Engineer: The target is a carrier domain-containing protein from Actinomycetes, possibly just one domain of it: MTFSPNQRAAGQLRPWLQDRVADFTDRDPATIDTAAPLADLGLDSVYALALCGEIEDHLGVSLEPTIVWDHPTIDALTEYLCGLPVEAGT

The starting binder is this antibody Fv: VH: EVQLVQSGAEVKKPGSSVKVSCKASGYTSYVFFFHWVRQAPGQGLEWIGEIFSDFGTTNYNQKFKDRATLTVDKSTSTAYMELSSLRSEDTAVYYCARERLVLIPLGGLDIWGQGTLVTVSS VL: DIQMTQSPSSVSASVGDRVTITCKASQGIKKFLAWYQQKPGKSPKLLIYAGNNLAAGVPSRFSDSGSGTDFTLTISSLQPEDFATYFCQQIQYLPNTFGGGTKVEIK

Predicted starting complex, target first:
Amino acid sequence: MTFSPNQRAAGQLRPWLQDRVADFTDRDPATIDTAAPLADLGLDSVYALALCGEIEDHLGVSLEPTIVWDHPTIDALTEYLCGLPVEAGT
Amino acid sequence: EVQLVQSGAEVKKPGSSVKVSCKASGYTSYVFFFHWVRQAPGQGLEWIGEIFSDFGTTNYNQKFKDRATLTVDKSTSTAYMELSSLRSEDTAVYYCARERLVLIPLGGLDIWGQGTLVTVSS
Amino acid sequence: DIQMTQSPSSVSASVGDRVTITCKASQGIKKFLAWYQQKPGKSPKLLIYAGNNLAAGVPSRFSDSGSGTDFTLTISSLQPEDFATYFCQQIQYLPNTFGGGTKVEIK
């Protein structure tokens, strides 16, 4: 069984974000809770802006600089960046 | 400008292997899925597999799982497809193509390489 | 694997005609279908993906409709440069299988 295109893309992007947050917070990537608020993982506002810049550079997209605060977990960022859910009555 | 440039045509004998390269250039980000698709002469398109450029994770069409190997060299932004145990039915043009990781909605192969003709004959 | 059935296998039409091509999936794929144009000796070119999103540079005379299993590509006013073979591809499930193609011939 395979995932939808958005779920498959999320499965690739989530580990990348996890690795970036681990690097910024000097943690082992395997210990990063993707549902935890980034602030609780130790990501300060300077590193949050740096993360946004890395996302833009890595993916080749333009983003509002506020996306890290608007989507404050790795899971939420992943969903936003991949468009999950794409069309919701959510 | 974004391009996928493939290696040149190959003539192979049955039972041998072929390795086709696909170099991505002209892009600000090289993070995407490389897909491999082939087209036999006068035939339709057949999906072989995909590889994620960053982590190198792969998904194969079950038909090719035992014979196809997809790899990526991140430092050169080059994907490779190796097909082993070649037979005459493998004669085709082999394409690499890009699927963007991020954009809403996702899907579709928006950039294609020029194709590599692989001819398998004795 | 999901079987993709395209019809017709070929169509002859005049410049200015409305051309429709159908694609049927053996299982539901929601809106996750892509359409490609391929001219002789060239690589395929993406036209439409995932619910009538036109790829960059594709003229608005190209559109699609449908969801689930039955999909239609429409060229609202056929142009001389639209002579090509058209393929659908389901993009919901791996392997991302293609339809058999439809050759559009300009009279």
């Amino acid at each position: 069984m395979t995932f939808s295109p958005n779920q498959r893309a999320a499965g690739q992007l989530r580990p990348w974000l996890q690795d970036r947050v681990a690097d910024f917070t000097d943690r082992d990537p395997a210990t990063i809770d993707t549902a935890a608020p980034l602030a609780d993982l130790g990501l300060d506002s300077v590193y949050a802006l740096a993360l946004c810049g890395e996302i833009e550079d890595h993916l080749g997209v333009s983003l509002e600089p506020t996306i890290v605060w608007d989507h404050p977990t790795i899971d939420a960022l992943t969903e936003y960046l991949c468009g999950l859910p794409v069309e919701a009555g959510t | 400008e974004v391009q996928l440039v493939q290696s040149g045509a190959e003539v192979k004998k049955p039972g041998s292997s072929v390795k086709v390269s696909c170099k991505a250039s002209g892009y600000t980000s090289y993070v995407f899925f490389f897909h491999w698709v082939r087209q036999a002469p006068g035939q339709g398109l057949e999906w072989i597999g995909e590889i994620f450029s960053d982590f190198g994770t792969t998904n194969y069409n079950q038909k090719f799982k035992d014979r196809a190997t997809l790899t990526v060299d991140k430092s050169t932004s080059t994907a490779y497809m190796e097909l082993s145990s070649l037979r005459s039915e493998d004669t085709a043009v082999y394409y690499c193509a890009r699927e963007r990781l991020v954009l809403i909605p996702l899907g579709g192969l928006d950039i294609w390489g020029q194709g590599t003709l692989v001819t398998v004959s004795s | 694997d999901i079987q993709m059935t395209q019809s017709p296998s070929s169509v002859s039409a005049s410049v200015g005609d409305r051309v429709t091509i159908t694609c049927k999936a053996s299982q539901g794929i929601k809106k996750f279908l892509a359409w490609y144009q391929q001219k002789p000796g060239k690589s395929p070119k993406l036209l439409i993906y995932a619910g009538n999103n036109l790829a960059a540079g594709v003229p608005s005379r190209f559109s699609d409709s449908g969801s689930g299993t039955d999909f239609t590509l429409t060229i609202s006013s056929l142009q001389p440069e639209d002579f090509a073979t058209y393929f659908c591809q389901q993009i919901q499930y791996l392997p991302n299988t293609f339809g058999g193609g439809t050759k559009v011939e300009i009279k």

Where is the site?

Analyst: It spans the target's stretch from Thr2 to Asp19, a second from Asp57 to Val61, and the helical Tyr80 to Cys82. Target residues carry no prefix, while H: and L: mark the binder's heavy and light chains, each numbered sequentially. All structures and binding outcomes here are predictions, with no measurements behind them.

Engineer: In CDR-L3, L:Gln92 grazes Phe3, Ser4 and Pro5, and L:Tyr93 grazes Thr2. If we introduce L:Q92I and L:Y93L, should we expect improvement?

Analyst: No, expect a decline. The design has no reliable pose, so contacts cannot explain why. The start remains the incumbent, our best so far.

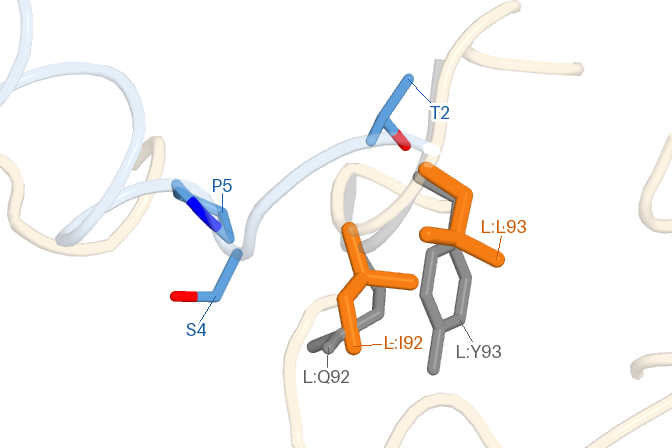
L:Q92I and L:Y93L are overlaid on the earlier pose near Thr2, Ser4 and Pro5, with old side chains gray, new ones orange and target residues blue. In every panel, a dashed line is a polar contact in that particular model; the text goes by what most predictions agree on, which may be fewer bonds.

Engineer: H:Phe33 rests against Arg8, Ala9 and Gln12, and H:Glu50 forms a salt bridge with Arg8. Does H:F33Y with H:E50Y improve on the incumbent?

Analyst: No, predicted binding declines. The new contacts are uncertain. Losing the negative charge beside Arg8 is a plausible cause, though either substitution could contribute.

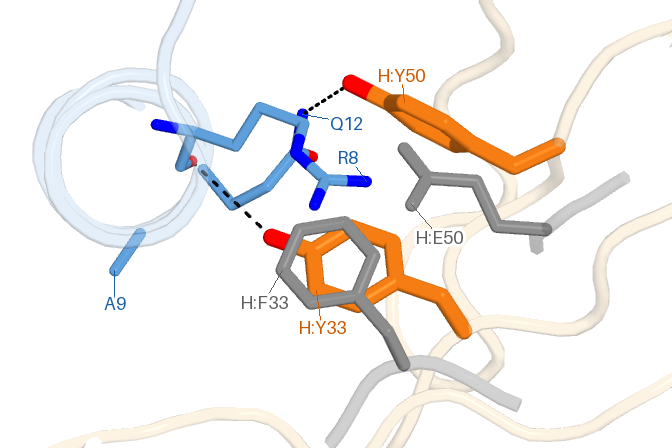
H:F33Y and H:E50Y appear with Arg8, Ala9 and Gln12.

Engineer: Take H:E50R, H:F55W and H:V102T. Besides the Arg8 bridge, these concern H:Phe55, lying on Pro15 and Trp16, and H:Val102, against Leu59 and Leu81. Stronger or weaker?

Analyst: A weaker binder is predicted. With no dependable placement, the effects of reversed charge, a larger ring and added polarity cannot be separated.

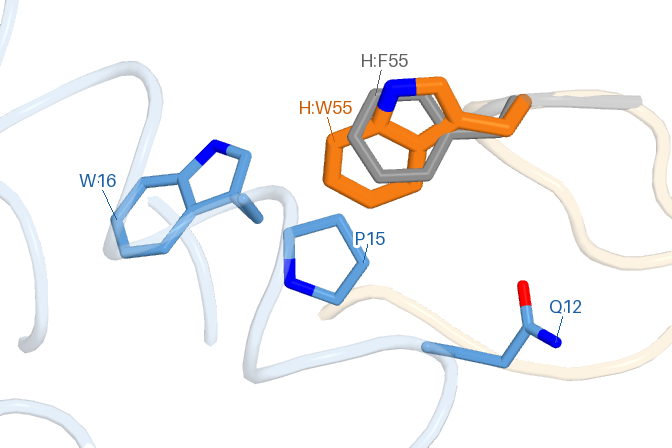
H:F55W is overlaid on the earlier pose beside Gln12, Pro15 and Trp16.

Engineer: True or false: with H:E50R alone, replacing that partner of Arg8, the design binds less well than the incumbent.

Analyst: True, it is predicted to bind less well. No clear pose emerges, but arginine would probably repel Arg8. Both tyrosine and arginine remove the acid, which suggests that this charge pair matters.

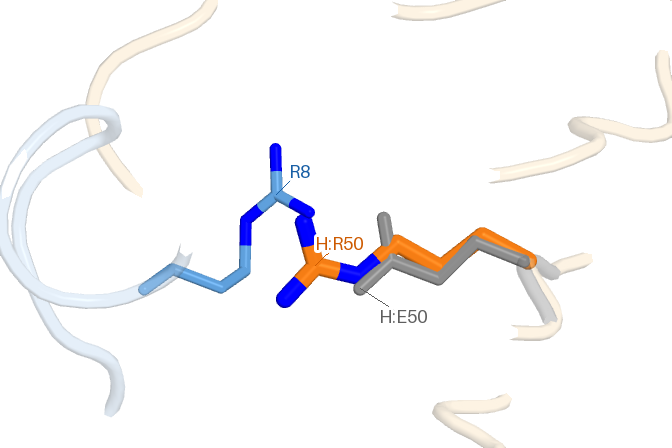
H:E50R is overlaid on the earlier pose beside Arg8.

Engineer: What is the verdict on H:F33M with L:F32I? The first ring contacts Arg8, Ala9 and Gln12, and the second covers Pro5.

Analyst: Unfavourable; computed binding goes down. The geometry is unresolved. Flat rings may cover these surfaces better than aliphatic chains do, but neither substitution is isolated.

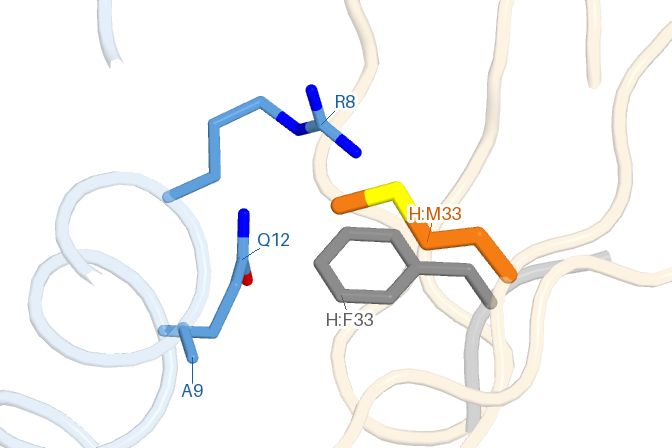
H:F33M appears with Arg8, Ala9 and Gln12.

Engineer: H:Arg100 in CDR-H3 only brushes Leu59, Gly60 and Val61. Should we expect H:R100M to help?

Analyst: No, expect a decline. There is no trustworthy pose, and such light contacts explain little. Arginine can donate hydrogen bonds to backbone carbonyls, which methionine's side chain cannot, so that may be the loss.

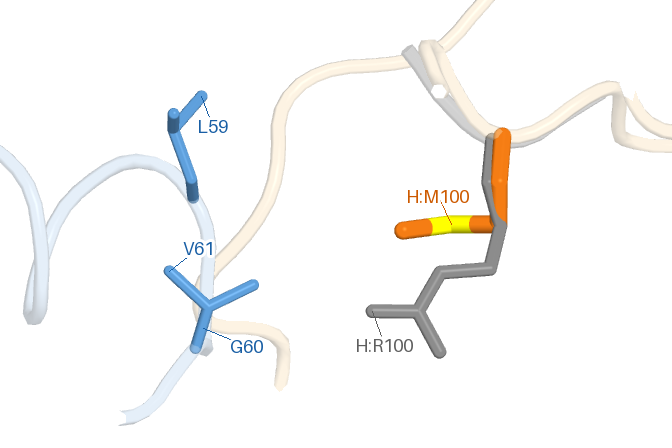
H:R100M is overlaid on the earlier pose near Leu59, Gly60 and Val61.

Engineer: H:Ser29 in CDR-H1 hydrogen-bonds to the His58 backbone and touches Leu59, while L:Ile91 in CDR-L3 skims Pro5. Does H:S29I with L:I91Y improve binding?

Analyst: Yes, predicted binding improves greatly, making this the incumbent. H:Ile29 only grazes Asp57 and His58, and L:Tyr91 only grazes Pro5. However, H:Tyr30 now meets His58, and H:Val31 gains contact with Trp16 and a backbone hydrogen bond to His58. CDR-H1 may be settling more snugly, though neither substitution can take sole credit.

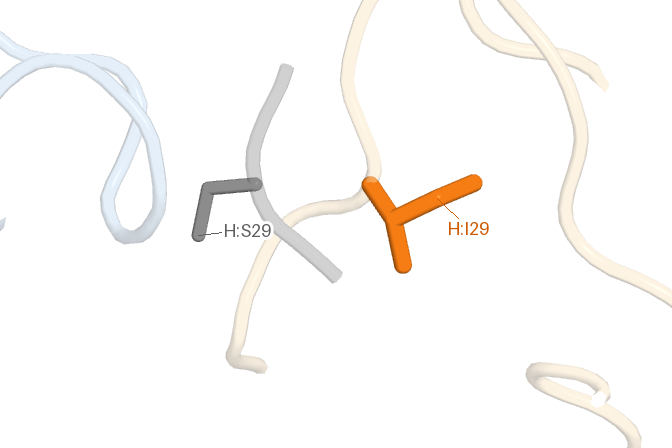
H:S29I is shown with the old binder laid onto the new pose and no target residue near enough to draw.

Engineer: H:Tyr30 now lies against Asp57, His58 and Gly60. Is H:Y30A a stronger binder or a weaker one?

Analyst: A much weaker one, by prediction. Alanine hardly reaches that stretch. L:Leu94 picks up Thr2, but H:Val31 and H:Asp54 both lose Trp16, suggesting that this position helps seat nearby binder residues.

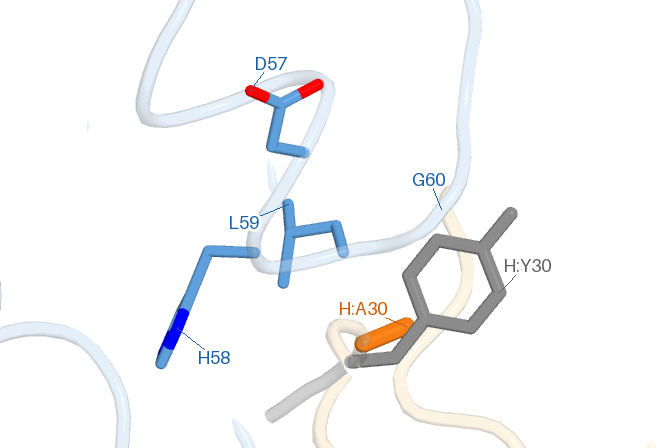
H:Y30A appears with Asp57, His58, Leu59 and Gly60.

Engineer: Consider H:F55Y, H:V102P and L:F32Y. H:Phe55 contacts Pro15 and Trp16, H:Val102 contacts Leu59, Val61 and Leu81, and L:Phe32 contacts Pro5. True or false: binding suffers.

Analyst: True, and the predicted loss is large. The design cannot be placed with confidence. Proline might distort CDR-H3, but the added hydroxyls could also be responsible.

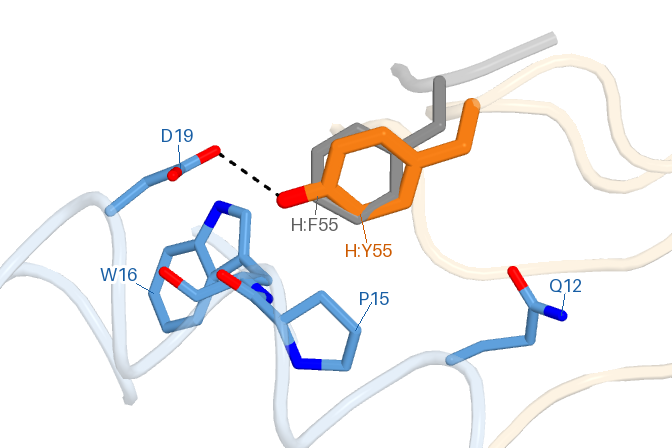
H:F55Y appears with Gln12, Pro15, Trp16 and Asp19.

Engineer: What verdict goes to H:V31G, H:L103Q and L:F32M? H:Val31 touches Trp16, His58 and Leu59 alongside its backbone bond, H:Leu103 skims Leu81, and L:Phe32 sits on Pro5.

Analyst: Very unfavourable; expected binding falls sharply. No settled pose is available. Glycine removes a packing side chain and loosens the backbone, which could hurt, although its share is unknown.

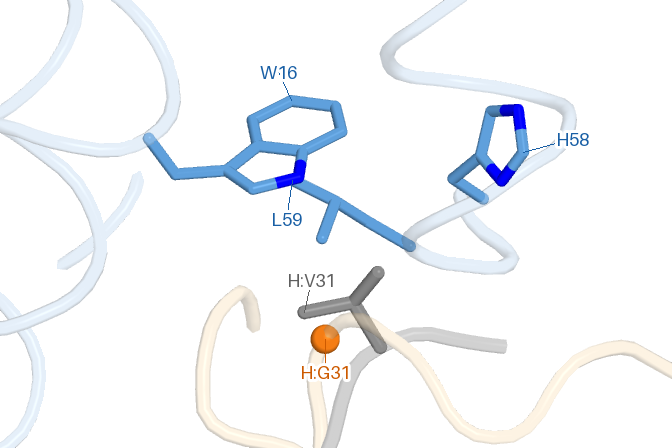
H:V31G is overlaid on the earlier pose near Trp16, His58 and Leu59.

Engineer: H:Leu101 in CDR-H3 nestles against Ala9 and Leu13. If we introduce H:L101Y, should the binder improve?

Analyst: No, expect a steep decline. Its contacts are undetermined, but tyrosine is probably too bulky or too polar for this hydrophobic patch of helix.

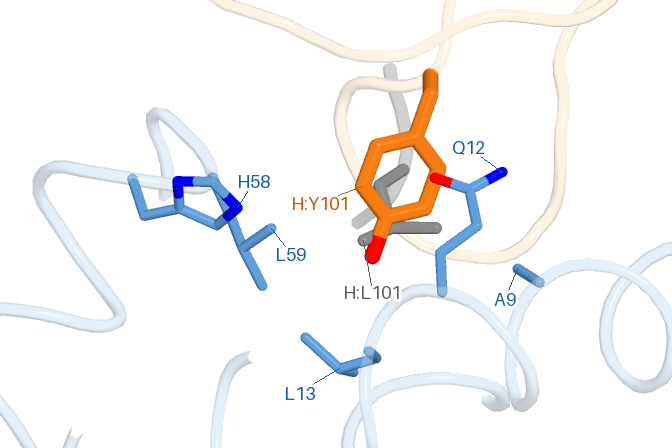
H:L101Y appears with Ala9, Gln12, Leu13, His58 and Leu59.

Engineer: In the same loop, H:Leu106 leans on Pro5 and Asn6. Does H:L106N improve on the incumbent?

Analyst: No, predicted binding is on a par, and leucine stays. Asparagine makes only glancing contact with Asn6, Ala9 and Cys82, so the leucine's packing appears dispensable.

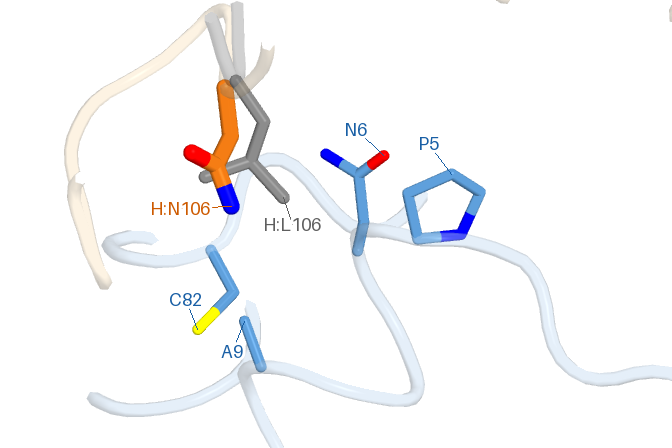
H:L106N appears with Pro5, Asn6, Ala9 and Cys82.

Engineer: Now combine H:Y30T, H:L101I and L:F32W. H:Tyr30 contacts Asp57, His58 and Gly60, H:Leu101 contacts Ala9 and Leu13, and L:Phe32 contacts Pro5. Stronger or weaker?

Analyst: Stronger in the predictions, so all three carry forward. H:Thr30 hydrogen-bonds to His58, both backbone to backbone and through a side chain. H:Ile101 keeps the old contacts and adds Leu59, while L:Trp32 spans Pro5 and Asn6. Elsewhere, H:Ile29 settles onto Leu59 and L:Tyr91 onto Pro5, though H:Phe33 loses Ala9. Threonine may replace ring packing with polar bonding in a way alanine does not, but the gain belongs to the combination.

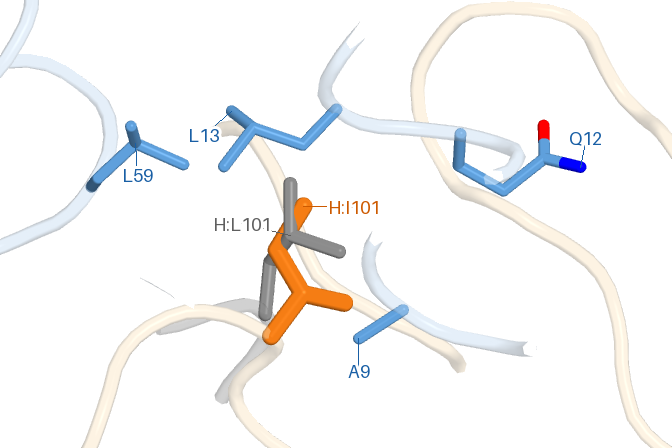
H:L101I appears with Ala9, Gln12, Leu13 and Leu59.

Engineer: H:Thr57 in CDR-H2 both touches Gln12 and hydrogen-bonds to it. True or false: H:T57L binds less well than the new incumbent.

Analyst: True, modelled binding is far weaker. Leucine still touches Gln12, but the hydrogen bond disappears and H:Ile101 loses Leu59. Gln12 seems to need a polar partner here.

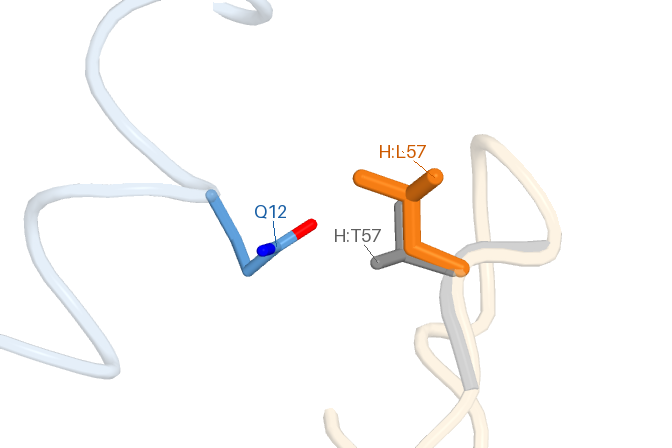
H:T57L appears with Gln12.

Engineer: L:Asn96 in CDR-L3 has no consistent contact with the target. What is your verdict on L:N96F?

Analyst: Favourable; predicted binding goes up, and this becomes the incumbent. The ring lies against Arg8, although H:Ile104 loses contact with Gly83. An aromatic face suits arginine, so it plausibly adds packing or a cation–pi attraction alongside the salt bridges.

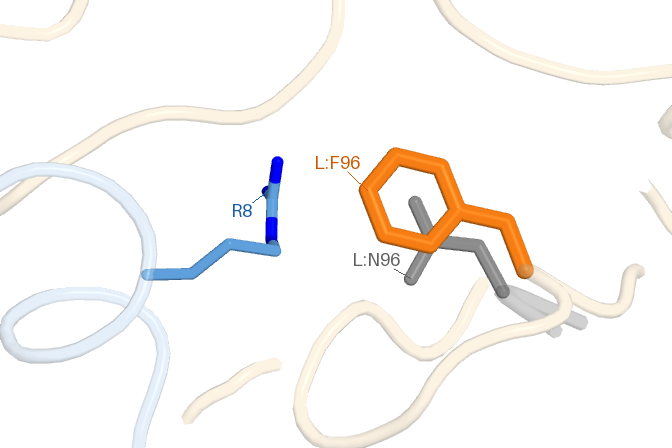
L:N96F appears with Arg8.

Engineer: H:Ile29 contacts Leu59 and Gly60, H:Phe55 covers Pro15, Trp16 and Asp19, and L:Trp32 covers Pro5 and Asn6. Should we expect improvement from H:I29F, H:F55T and L:W32Y together?

Analyst: No, expect a large decline. H:Phe29 finds no lasting contact, H:Thr55 trades the ring's packing for a hydrogen bond to Gln12, and L:Tyr32 keeps only Pro5. H:Thr30 loses its His58 bonds, and H:Val31 loses Trp16. H:Leu103 gains contact with Tyr80 and Leu81, including a backbone bond to the latter, but that apparently cannot compensate.

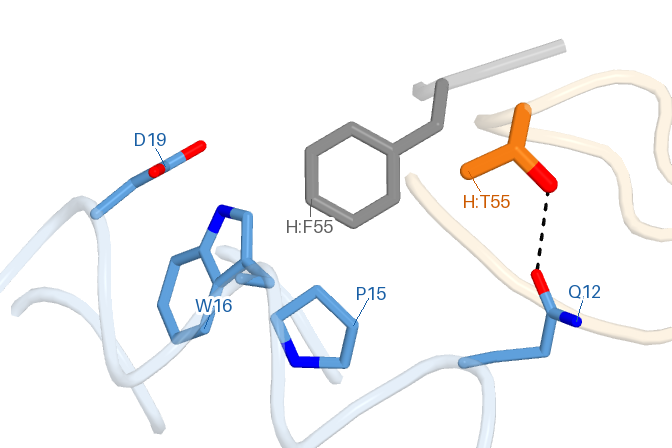
H:F55T appears with Gln12, Pro15, Trp16 and Asp19.

Engineer: H:Ile101 sits against Ala9, Leu13 and Leu59. Does H:I101V bind better than the incumbent?

Analyst: No, computed binding declines steeply. Valine merely brushes Ala9 and Cys82. H:Ile104 gains Gly83 and Leu84, while L:Trp32 loses Asn6. Valine is probably too short, which together with the tyrosine result suggests a narrow size preference.

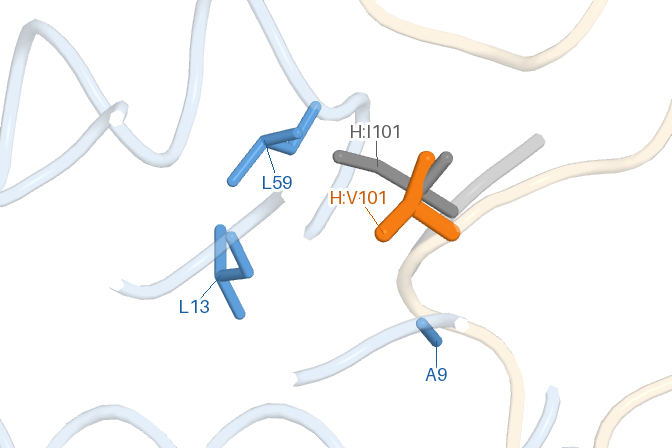
H:I101V appears with Ala9, Leu13 and Leu59.

Engineer: Which design is best overall?

Analyst: The one carrying H:S29I, H:Y30T, H:L101I, L:F32W, L:I91Y and L:N96F: VH: EVQLVQSGAEVKKPGSSVKVSCKASGYTITVFFFHWVRQAPGQGLEWIGEIFSDFGTTNYNQKFKDRATLTVDKSTSTAYMELSSLRSEDTAVYYCARERIVLIPLGGLDIWGQGTLVTVSS VL: DIQMTQSPSSVSASVGDRVTITCKASQGIKKWLAWYQQKPGKSPKLLIYAGNNLAAGVPSRFSDSGSGTDFTLTISSLQPEDFATYFCQQYQYLPFTFGGGTKVEIK

It is predicted to bind far better than the start, with moderate confidence in the modelled interface.

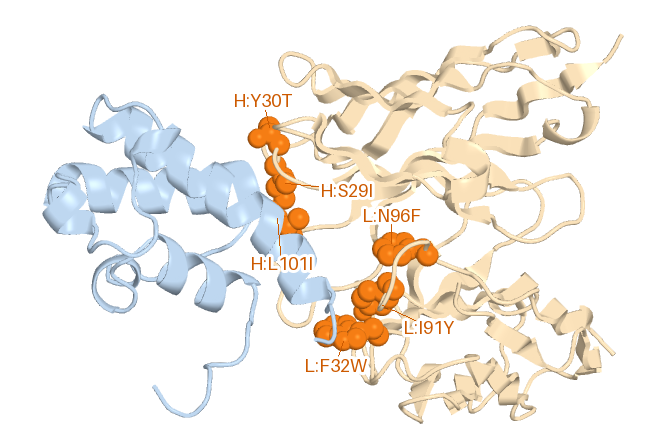
The whole final complex shows the target in pale blue, the binder in pale orange, and side chains that differ from the start as orange spheres.

Engineer: What does this target want from a binder?

Analyst: The predictions favour surrounding Arg8 with the acids H:Glu50 and H:Glu99 and the rings of H:Phe33 and L:Phe96, and giving Gln12 a hydrogen-bonding partner such as H:Thr57. The hydrophobic surface around Leu13, Leu59 and Leu81 suits aliphatic side chains, with isoleucine or leucine at H:101 beside H:Val102. From His58 to Gly60, the best design makes backbone hydrogen bonds through H:Thr30, H:Val31 and H:Arg100, with H:Ile29 packed alongside. It also keeps aromatics over the prolines, with H:Phe55 on Pro15 and Trp16, and L:Trp32 and L:Tyr91 on Pro5, though no design isolates their contributions.

The predictions argue against a positive charge at H:50, methionine at H:100, alanine at H:30, a purely hydrophobic residue at H:57, and either a shorter chain or a bulky ring at H:101. Position H:106 looks more forgiving, at least of asparagine.